Side-chain changes in a minibinder modelled against a Marinimicrobia deaminase

The surface covered by the binder is a patch of helices and neighbouring loops on a deaminase from a Marinimicrobia bacterium, where nonpolar side chains lie among polar and charged ones. All structures and outcomes below come from computational modelling and, though plausible, have not been checked by experiment.

The target sequence is: MTEKRNRVSWSEYFMNIAREVATRSTCDRKSVGAVIVRGKTILSTGYNGSIKGVEHCDDVGHEMENDHCVRTIHAEANAIVQAAKHGIRIEESEIYVTASPCYNCFKMIANSGINKIYFGEFYRDENVIELAKLLDIGLTDLSK

The starting binder, 63 residues long, is: SREEARRRAFERYARMTAEQMLEVVAEVEARPPSEETALYDDVLAELIGARAAGRYPPGFRIQ

Backbone model:
Amino acid sequence: MTEKRNRVSWSEYFMNIAREVATRSTCDRKSVGAVIVRGKTILSTGYNGSIKGVEHCDDVGHEMENDHCVRTIHAEANAIVQAAKHGIRIEESEIYVTASPCYNCFKMIANSGINKIYFGEFYRDENVIELAKLLDIGLTDLSK
Amino acid sequence: SREEARRRAFERYARMTAEQMLEVVAEVEARPPSEETALYDDVLAELIGARAAGRYPPGFRIQ
């Protein structure tokens, strides 16, 4: 006889899924996962990693420029492009990403009609915060 | 011009696989910002987002 059980919130649920997606990352410097959701339905996922056809960063070492691995594909971009490839419309959806998006990924998110961003860790590009306010895109730090 | 940049980007985008698009995005992230590429890079991000939203960009036509 179970009266109640502890159920995670929907935002924690989808962020936990994004963290599991991140475990497939092929970049050893930072594992990032992204999940695009409308309502309670997952529309697309993506993780960061090496460019297809090139050895993983772990196998050949990192090509470093300004302390970044320059041969990675961002998780957010991967998720958005996969949705576009499969004809899955992501307008008026939410994205859960384990690290806050960079400016370039933020542009794709905004242009796709995603109107809420949840992130689990702030990671660079503080100017994205101001841009989200300007564009009326929700930006929520789930680490707090 | 911006309209010409959009037209060129759309023609390239229409021929790209998802993997090719991701490679282009990764290259944009990897290189230093440049005035020569800034407009094209912005337009590519616009077109990829619009495709995922199920929209064609305003004013776009295939030549």
């Amino acid at each position: 006889m179970t009266e109640k059980r502890n159920r995670v919130s929907w935002s924690e649920y989808f962020m936990n899924i994004a963290r599991e997606v991140a475990t497939r990352s092929t970049c050893d410097r930072k594992s990032v996962g992204a999940v695009i959701v409308r309502g309670k339905t997952i529309l697309s996922t993506g993780y960061n990693g090496s460019i297809k056809g090139v050895e993983h960063c772990d196998d050949v070492g990192h090509e470093m420029e300004n302390d970044h691995c320059v041969r990675t594909i961002h998780a957010e971009a991967n998720a958005i492009v996969q949705a576009a490839k499969h004809g899955i419309r992501i307008e008026e959806s939410e994205i859960y990403v384990t690290a806050s998006p960079c400016y370039n990924c933020f542009k794709m998110i905004a242009n796709s009609g995603i109107n809420k961003i949840y992130f689990g860790e702030f990671y660079r590009d503080e100017n994205v915060i101001e841009l989200a306010k300007l564009l009326d895109i929700g930006l929520t730090d789930l680490s707090k | 011009s911006r309209e010409e940049a959009r037209r060129r980007a759309f023609e390239r985008y229409a021929r790209m696989t998802a993997e090719q698009m991701l490679e282009v995005v990764a290259e944009v992230e990897a290189r230093p910002p440049s005035e020569e590429t800034a407009l094209y890079d912005d337009v590519l991000a616009e077109l990829i987002g619009a495709r995922a939203a199920g929209r064609y960009p305003p004013g776009f036509r295939i030549q």

Each round alters the parent, meaning the best design so far, and is compared with it. The first parent is the starting binder, which the model cannot place on the target with confidence.

Round 1 changes binder Glu29 to Val in helix 2 and Gly49 to Ser in helix 3, a pair predicted to be harmful. The binder's position is uncertain both before and after, so contacts offer no explanation. Neither change is kept.

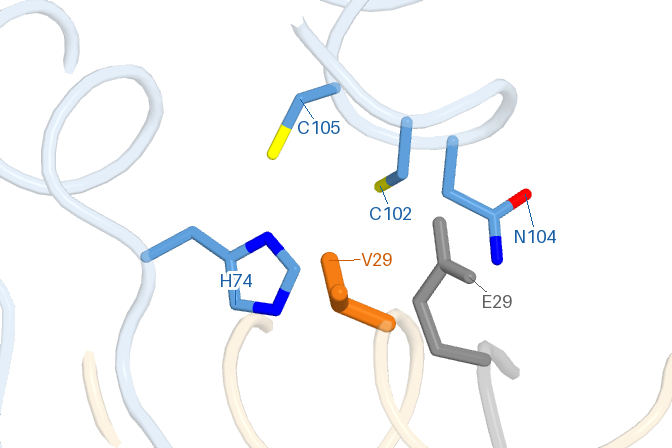
Glu29 to Val near target His74, Cys102, Asn104 and Cys105, with the old side chain in gray, the new one in orange and target residues in blue. Each close-up shows one of several predicted models, with close polar atoms joined by dashes; a bond that most other predictions lack is treated as absent in the text.

In round 2, Arg51 to Ile in binder helix 3 is predicted to be helpful. The binder now takes up a defined position, with the isoleucine resting against target Ala84. A compact hydrocarbon side chain probably suits the alanine's methyl group better than a long, charged arginine does. This design becomes the parent.

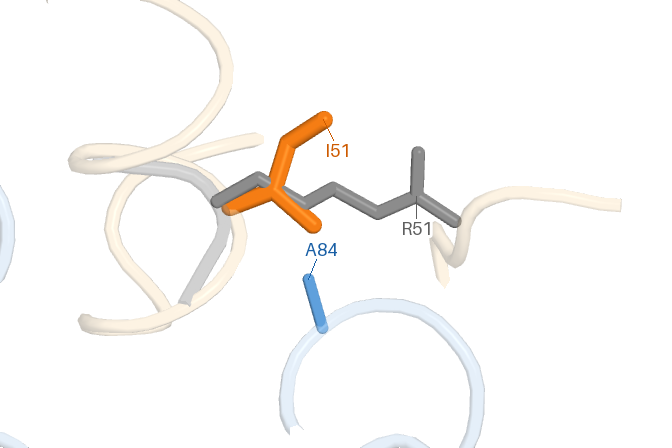
Arg51 to Ile beside target Ala84.

Round 3 combines Glu19 to Val with Leu22 to Phe, both in helix 2, and the prediction is that they are very harmful. In the parent, Glu19 forms a salt bridge with target Lys85, while Leu22 nestles among target Ile73, Ala77, Asn78 and Val81. The variant has no reliable placement. Losing the charge pair or crowding the leucine's site with a ring could each be responsible.

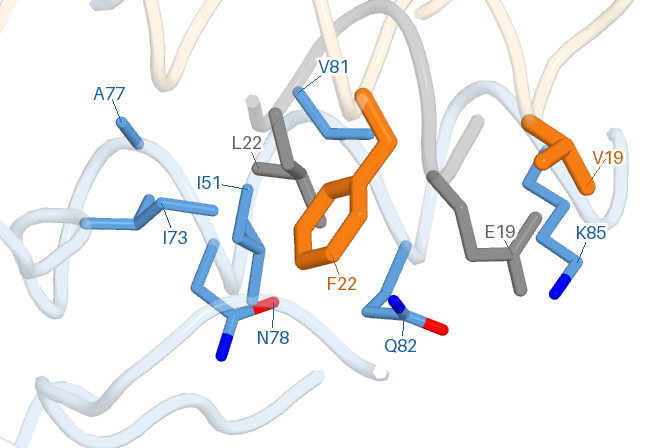
Glu19 to Val and Leu22 to Phe, with target Ile73, Ala77, Asn78, Val81 and Lys85.

Leu22 to Gln, made alone in round 4, is also predicted to be very harmful. The leucine's packing gives way to an uncertain binding position. Glutamine is of similar size, which suggests that the trouble is its polar amide in a largely nonpolar site.

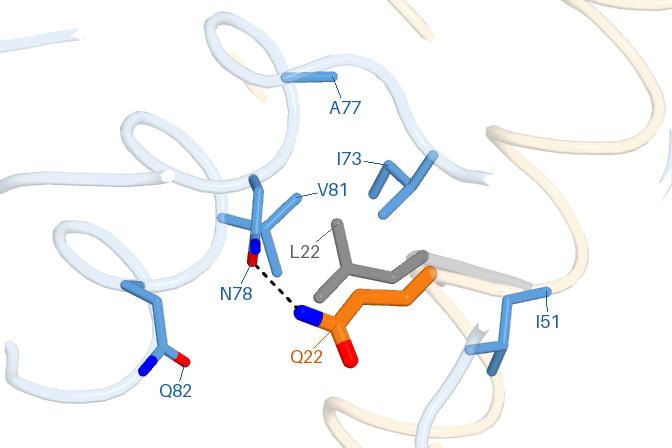
Leu22 to Gln among target Ile73, Ala77, Asn78 and Val81.

For round 5, Gly49 to His in helix 3 and Ile62 to Phe in the binder's terminal loop are together predicted to be severely harmful. Gly49 grazes target Met108, Asn111 and Ser112 in the parent, and Ile62 lies against target Ala84. With both rings present, the model cannot settle on a complex. There may be little room above the glycine, but the two effects cannot be separated.

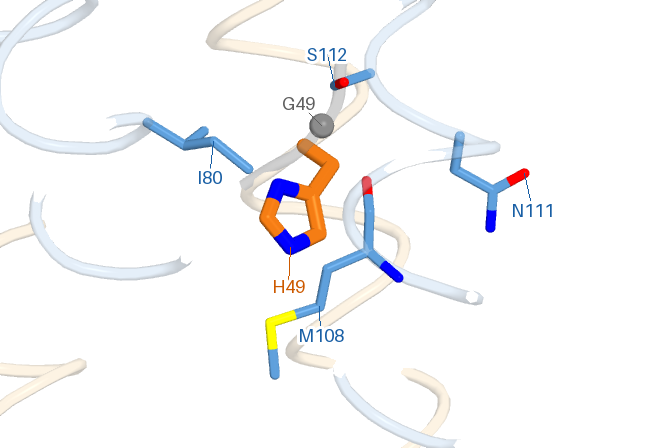
Gly49 to His near target Ile80, Met108, Asn111 and Ser112.

Round 6 pairs Ala52 to Trp in helix 3 with Ile62 to Leu, and the predicted effect is strongly harmful. Binder Ala52 sits against target Ile90, and their backbones share a hydrogen bond. The variant no longer docks convincingly. Tryptophan could hold the backbones apart, although the change at 62, beside target Ala84, may contribute.

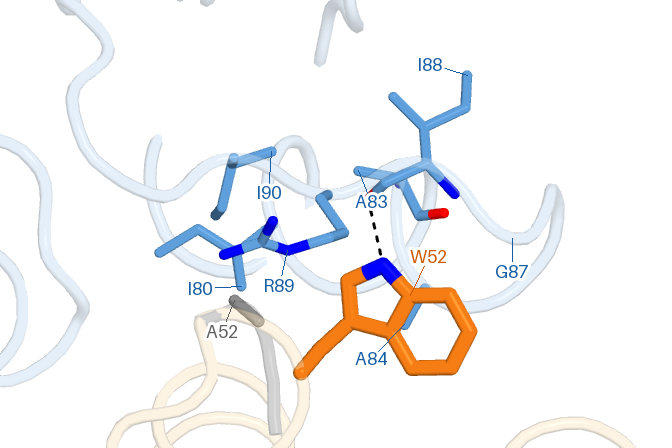
Ala52 to Trp with target Ile80, Ala84, Ile88, Arg89 and Ile90.

Round 7 changes Asp41 to Met in helix 3, which is predicted to be very helpful. The aspartate has no persistent partner, whereas methionine lies against target Asn104. Its longer, uncharged side chain plausibly covers surface that a short carboxylate cannot.

The interface also adjusts elsewhere. Binder Ala45 gains packing against target Lys107 and Met108, and binder Glu19 against Lys85. Binder Ala18, Ala26 and Glu29 give up packing against target Lys85, Ile73 and His74, respectively. The benefit may therefore reflect a better seating of the whole binder. Met41 joins Ile51 in the new parent.

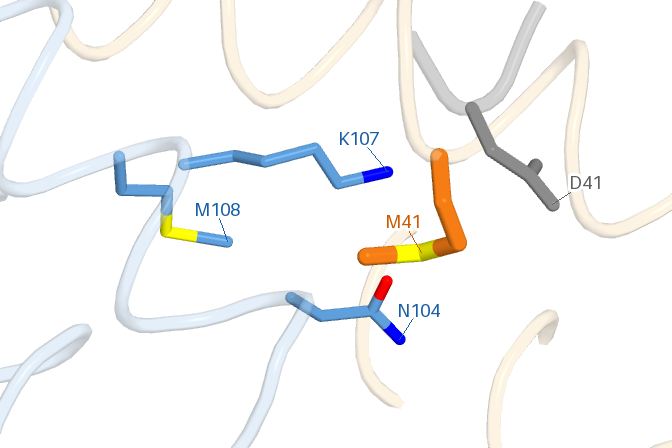
Asp41 to Met near target Asn104, Lys107 and Met108.

In round 8, Ala14 to Leu in helix 1 and Ala18 to Asn in helix 2 are predicted to be highly harmful. Position 14 makes no lasting contact in either form. Ala18 only brushes target Val81 and Ala84, while the asparagine presses on Val81. Binder Ala26 gains contact with target Arg71, and Glu19 loses its packing on target Lys85.

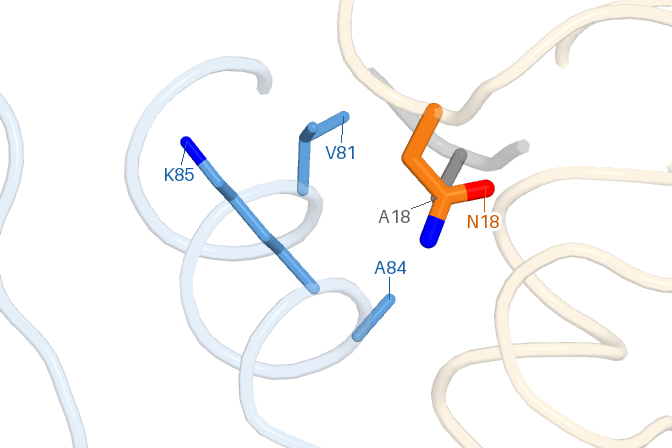
Ala18 to Asn near target Val81, Ala84 and Lys85.

Round 9 makes Ala18 to Asn by itself, and it too is predicted to be highly harmful. The asparagine again meets target Val81, so Leu14 is not needed to explain the previous loss. Closer contact is no benefit here, probably because valine offers the amide no hydrogen bond and asparagine favors a helix less than alanine does.

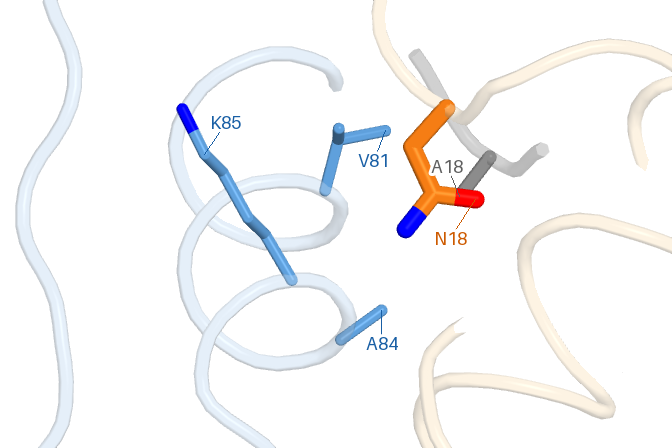
Ala18 to Asn as a single change, with target Val81, Ala84 and Lys85.

Val28 to Leu in helix 2 and Gln63 to Asn at the end of the binder chain, in round 10, are predicted to be harmless, leaving the design about level with the parent. Both are conservative changes at positions that do not steadily engage the target, before or after. They are not carried forward.

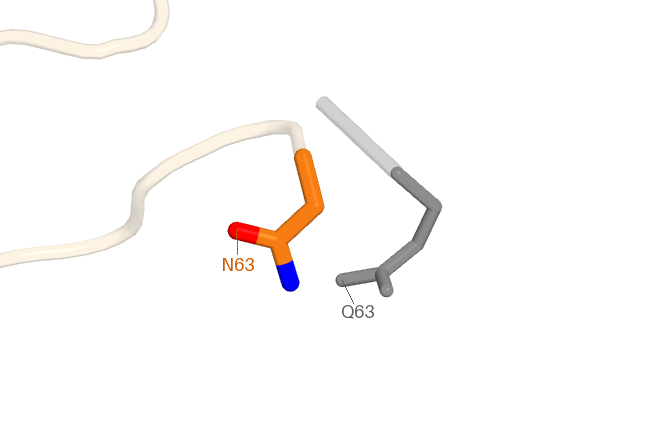
Gln63 to Asn, with no target residue close enough to be drawn.

Round 11 brings Glu23 to Val in helix 2 and Ala38 to Glu in helix 3, a combination predicted to be helpful. Neither original residue has a stable contact. Val23 now lightly touches the target's Ile51, a nonpolar match, and Glu38 just reaches target Lys107, whose charge is complementary. These contacts are faint, and neither change can be credited alone. Both enter the parent.

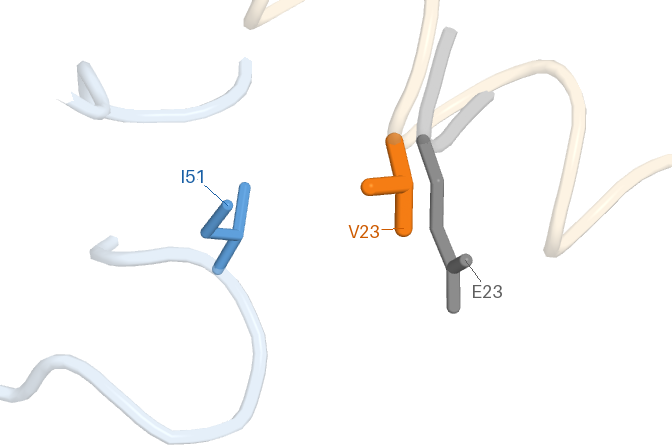
Binder Glu23 to Val beside the target's Ile51.

In round 12, Glu38 to Tyr and Ala52 to Ile are predicted to be very harmful. The parent's light touch on target Lys107 and close approach to target Ile90 are replaced by a complex the model cannot define. As in round 6, a larger residue at 52 accompanies the loss, which hints at tight space, but again a second change clouds the reading.

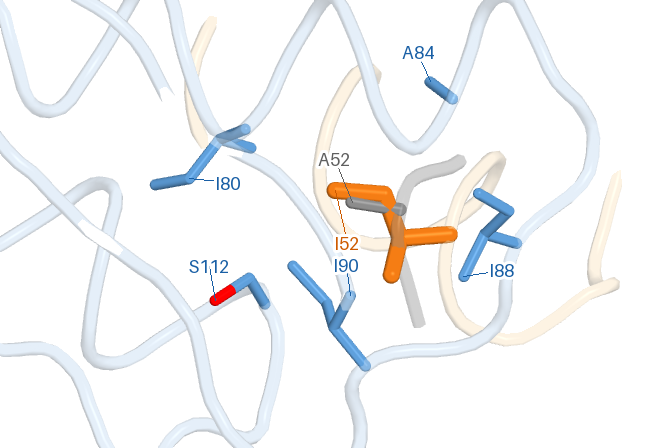
Ala52 to Ile with target Ile80, Ala84, Ile88, Ile90 and Ser112.

Round 13 changes Leu22 to Lys and Glu29 to Lys, with a strongly harmful predicted result. Lys22 still meets target Ile73 and Val81, no longer packs against Ala77, adds packing on Gln82, and hydrogen-bonds to Asn78 and Gln82. Glu29 hydrogen-bonds to target His74 and Asn104, but Lys29 retains only the bond to His74.

The binder shifts, losing the Glu19 salt bridge to target Lys85 and the Ala45 backbone bond to target Asn111. New contacts, including a bond from the Ala53 backbone to target Arg89, evidently do not compensate. A charge in the leucine's nonpolar site is a plausible cause, though Lys29 may share responsibility.

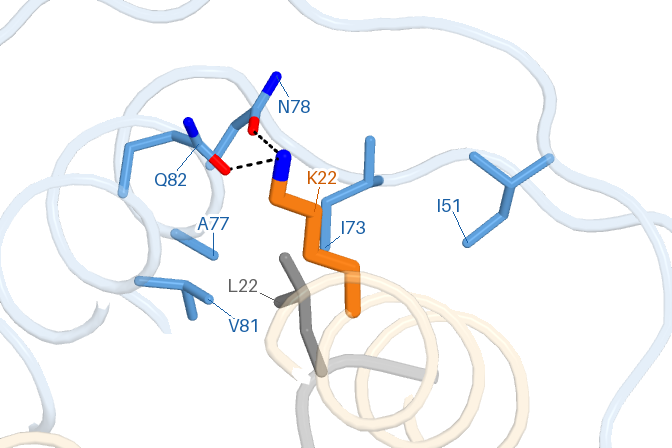
Leu22 to Lys among target Ile73, Ala77, Asn78, Val81 and Gln82.

Ala45 to Asp in helix 3, in round 14, is predicted to be very harmful. The aspartate preserves the alanine's packing on target Lys107 and Met108 and its backbone bond to Asn111, and adds a salt bridge to Lys107. Binder Val25, however, loses contact with Met108. Confining a carboxylate beside the methionine probably costs more than the charge pair returns.

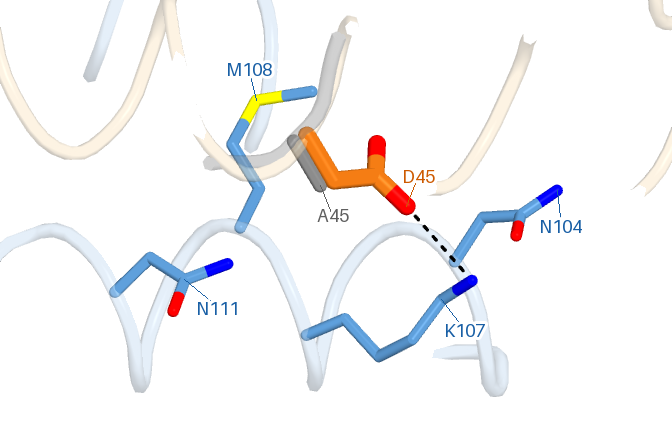
Ala45 to Asp near target Asn104, Lys107, Met108 and Asn111.

Round 15 changes Ala45 to Tyr, likewise predicted to be very harmful. In place of the alanine's close fit against target Lys107 and Met108, there is no dependable binding position. With both a charged and an aromatic replacement faring badly, the site appears to suit a small, nonpolar residue.

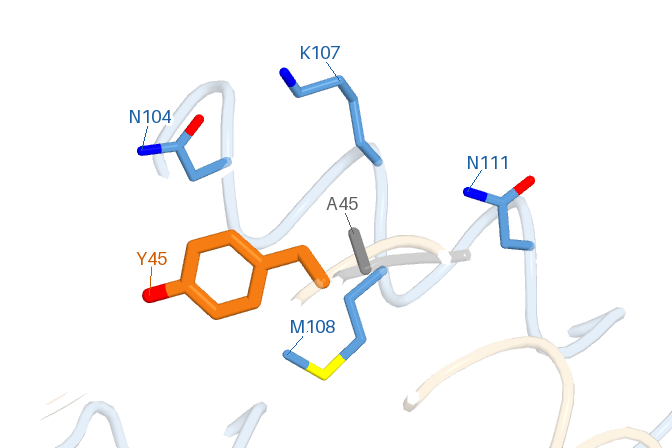
Ala45 to Tyr near target Asn104, Lys107, Met108 and Asn111.

In round 16, Ile48 to Met in helix 3 is predicted to be severely harmful. Isoleucine spans target Val81 and Met108, whereas methionine holds only Met108. Binder Ile51 also loses target Ala84, although binder Ala18 and Val23 gain packing on target Val81 and Ile51, respectively. Both side chains are hydrophobic, so isoleucine's branched shape seems to matter.

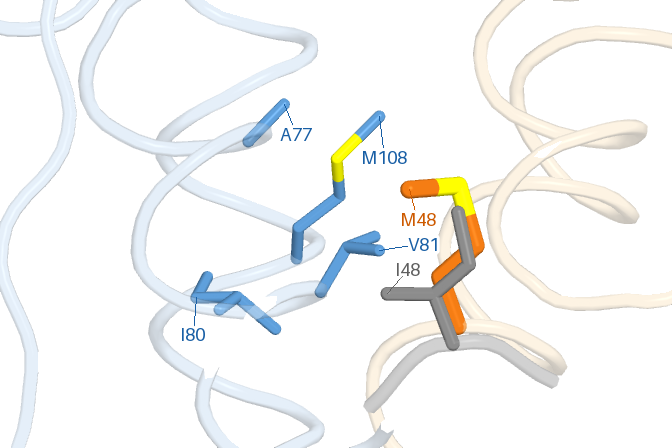
Ile48 to Met with target Ala77, Ile80, Val81 and Met108.

Round 17 combines Ala30 to Arg in helix 2 with Arg55 to Leu in the loop after helix 3, and is predicted to be harmful. Position 30 trades contact with target Arg71 for Val70. Leucine at 55 cannot make the arginine's hydrogen bond to the backbone of target Asn111, and finds no other partner. Binder Val23 gains packing on target Ile51. The missing bond or repulsion between Arg30 and target Arg71 could explain the decline.

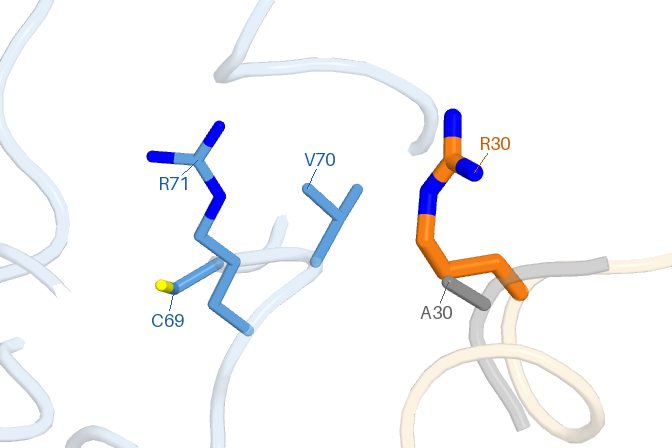
Ala30 to Arg near target Cys69, Val70 and Arg71.

Leu22 to Ile, in round 18, is predicted to be harmful, though less so than the earlier variants at this position. Isoleucine meets the same target residues, Ile73, Ala77, Asn78 and Val81, so the contacts do not explain the difference. Branching nearer the backbone may fit the site or the helix less well.

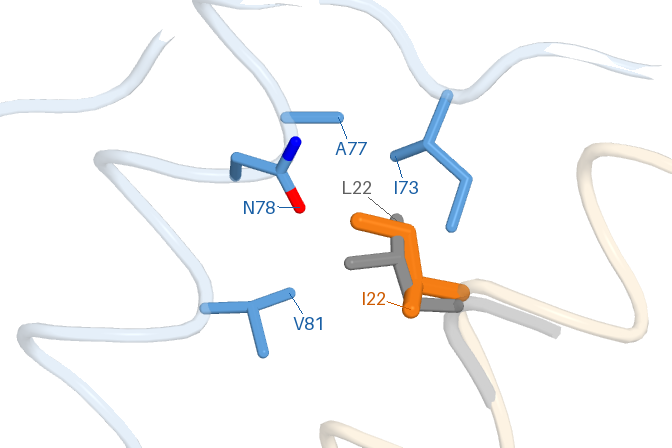
Leu22 to Ile among target Ile73, Ala77, Asn78 and Val81.

The best design overall is that of round 11, carrying Glu23 to Val, Ala38 to Glu, Asp41 to Met and Arg51 to Ile. It is predicted to be far better than the start, with a confidently modelled interface.

Its sequence is: SREEARRRAFERYARMTAEQMLVVVAEVEARPPSEETELYMDVLAELIGAIAAGRYPPGFRIQ

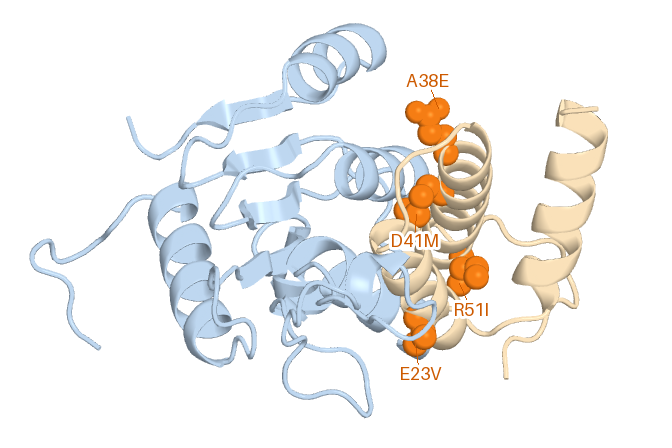
The whole final complex, with the target in pale blue, the binder in pale orange and side chains that differ from the start as orange spheres.

For this target, the predictions favor a well-fitted hydrophobic centre supplied by binder helices 2 and 3. Leucine suits position 22, among target Ile73, Ala77, Asn78 and Val81, and isoleucine suits 48, across Val81 and Met108, which binder Val25 also touches. Isoleucine at 51 against target Ala84 and methionine at 41 against target Asn104 each bring a predicted gain alone, while Val23 and Glu38 are supported only as a pair. Alanine is favored at 18 and 45, and small residues are the safer choice at 49 and 52.

Around this centre, the modelled interface pairs binder Glu19 and Asp42 with target Lys85 and Lys107. Binder Glu29 hydrogen-bonds to target His74 and Asn104, and Arg55 to the target's Asn111 backbone, although none of these polar residues is varied alone. The predictions argue against polar or charged groups at the nonpolar contacts, bulk where the chains approach closely, and even conservative replacements at 22 and 48, and they suggest that an added salt bridge is a poor trade for disturbed packing.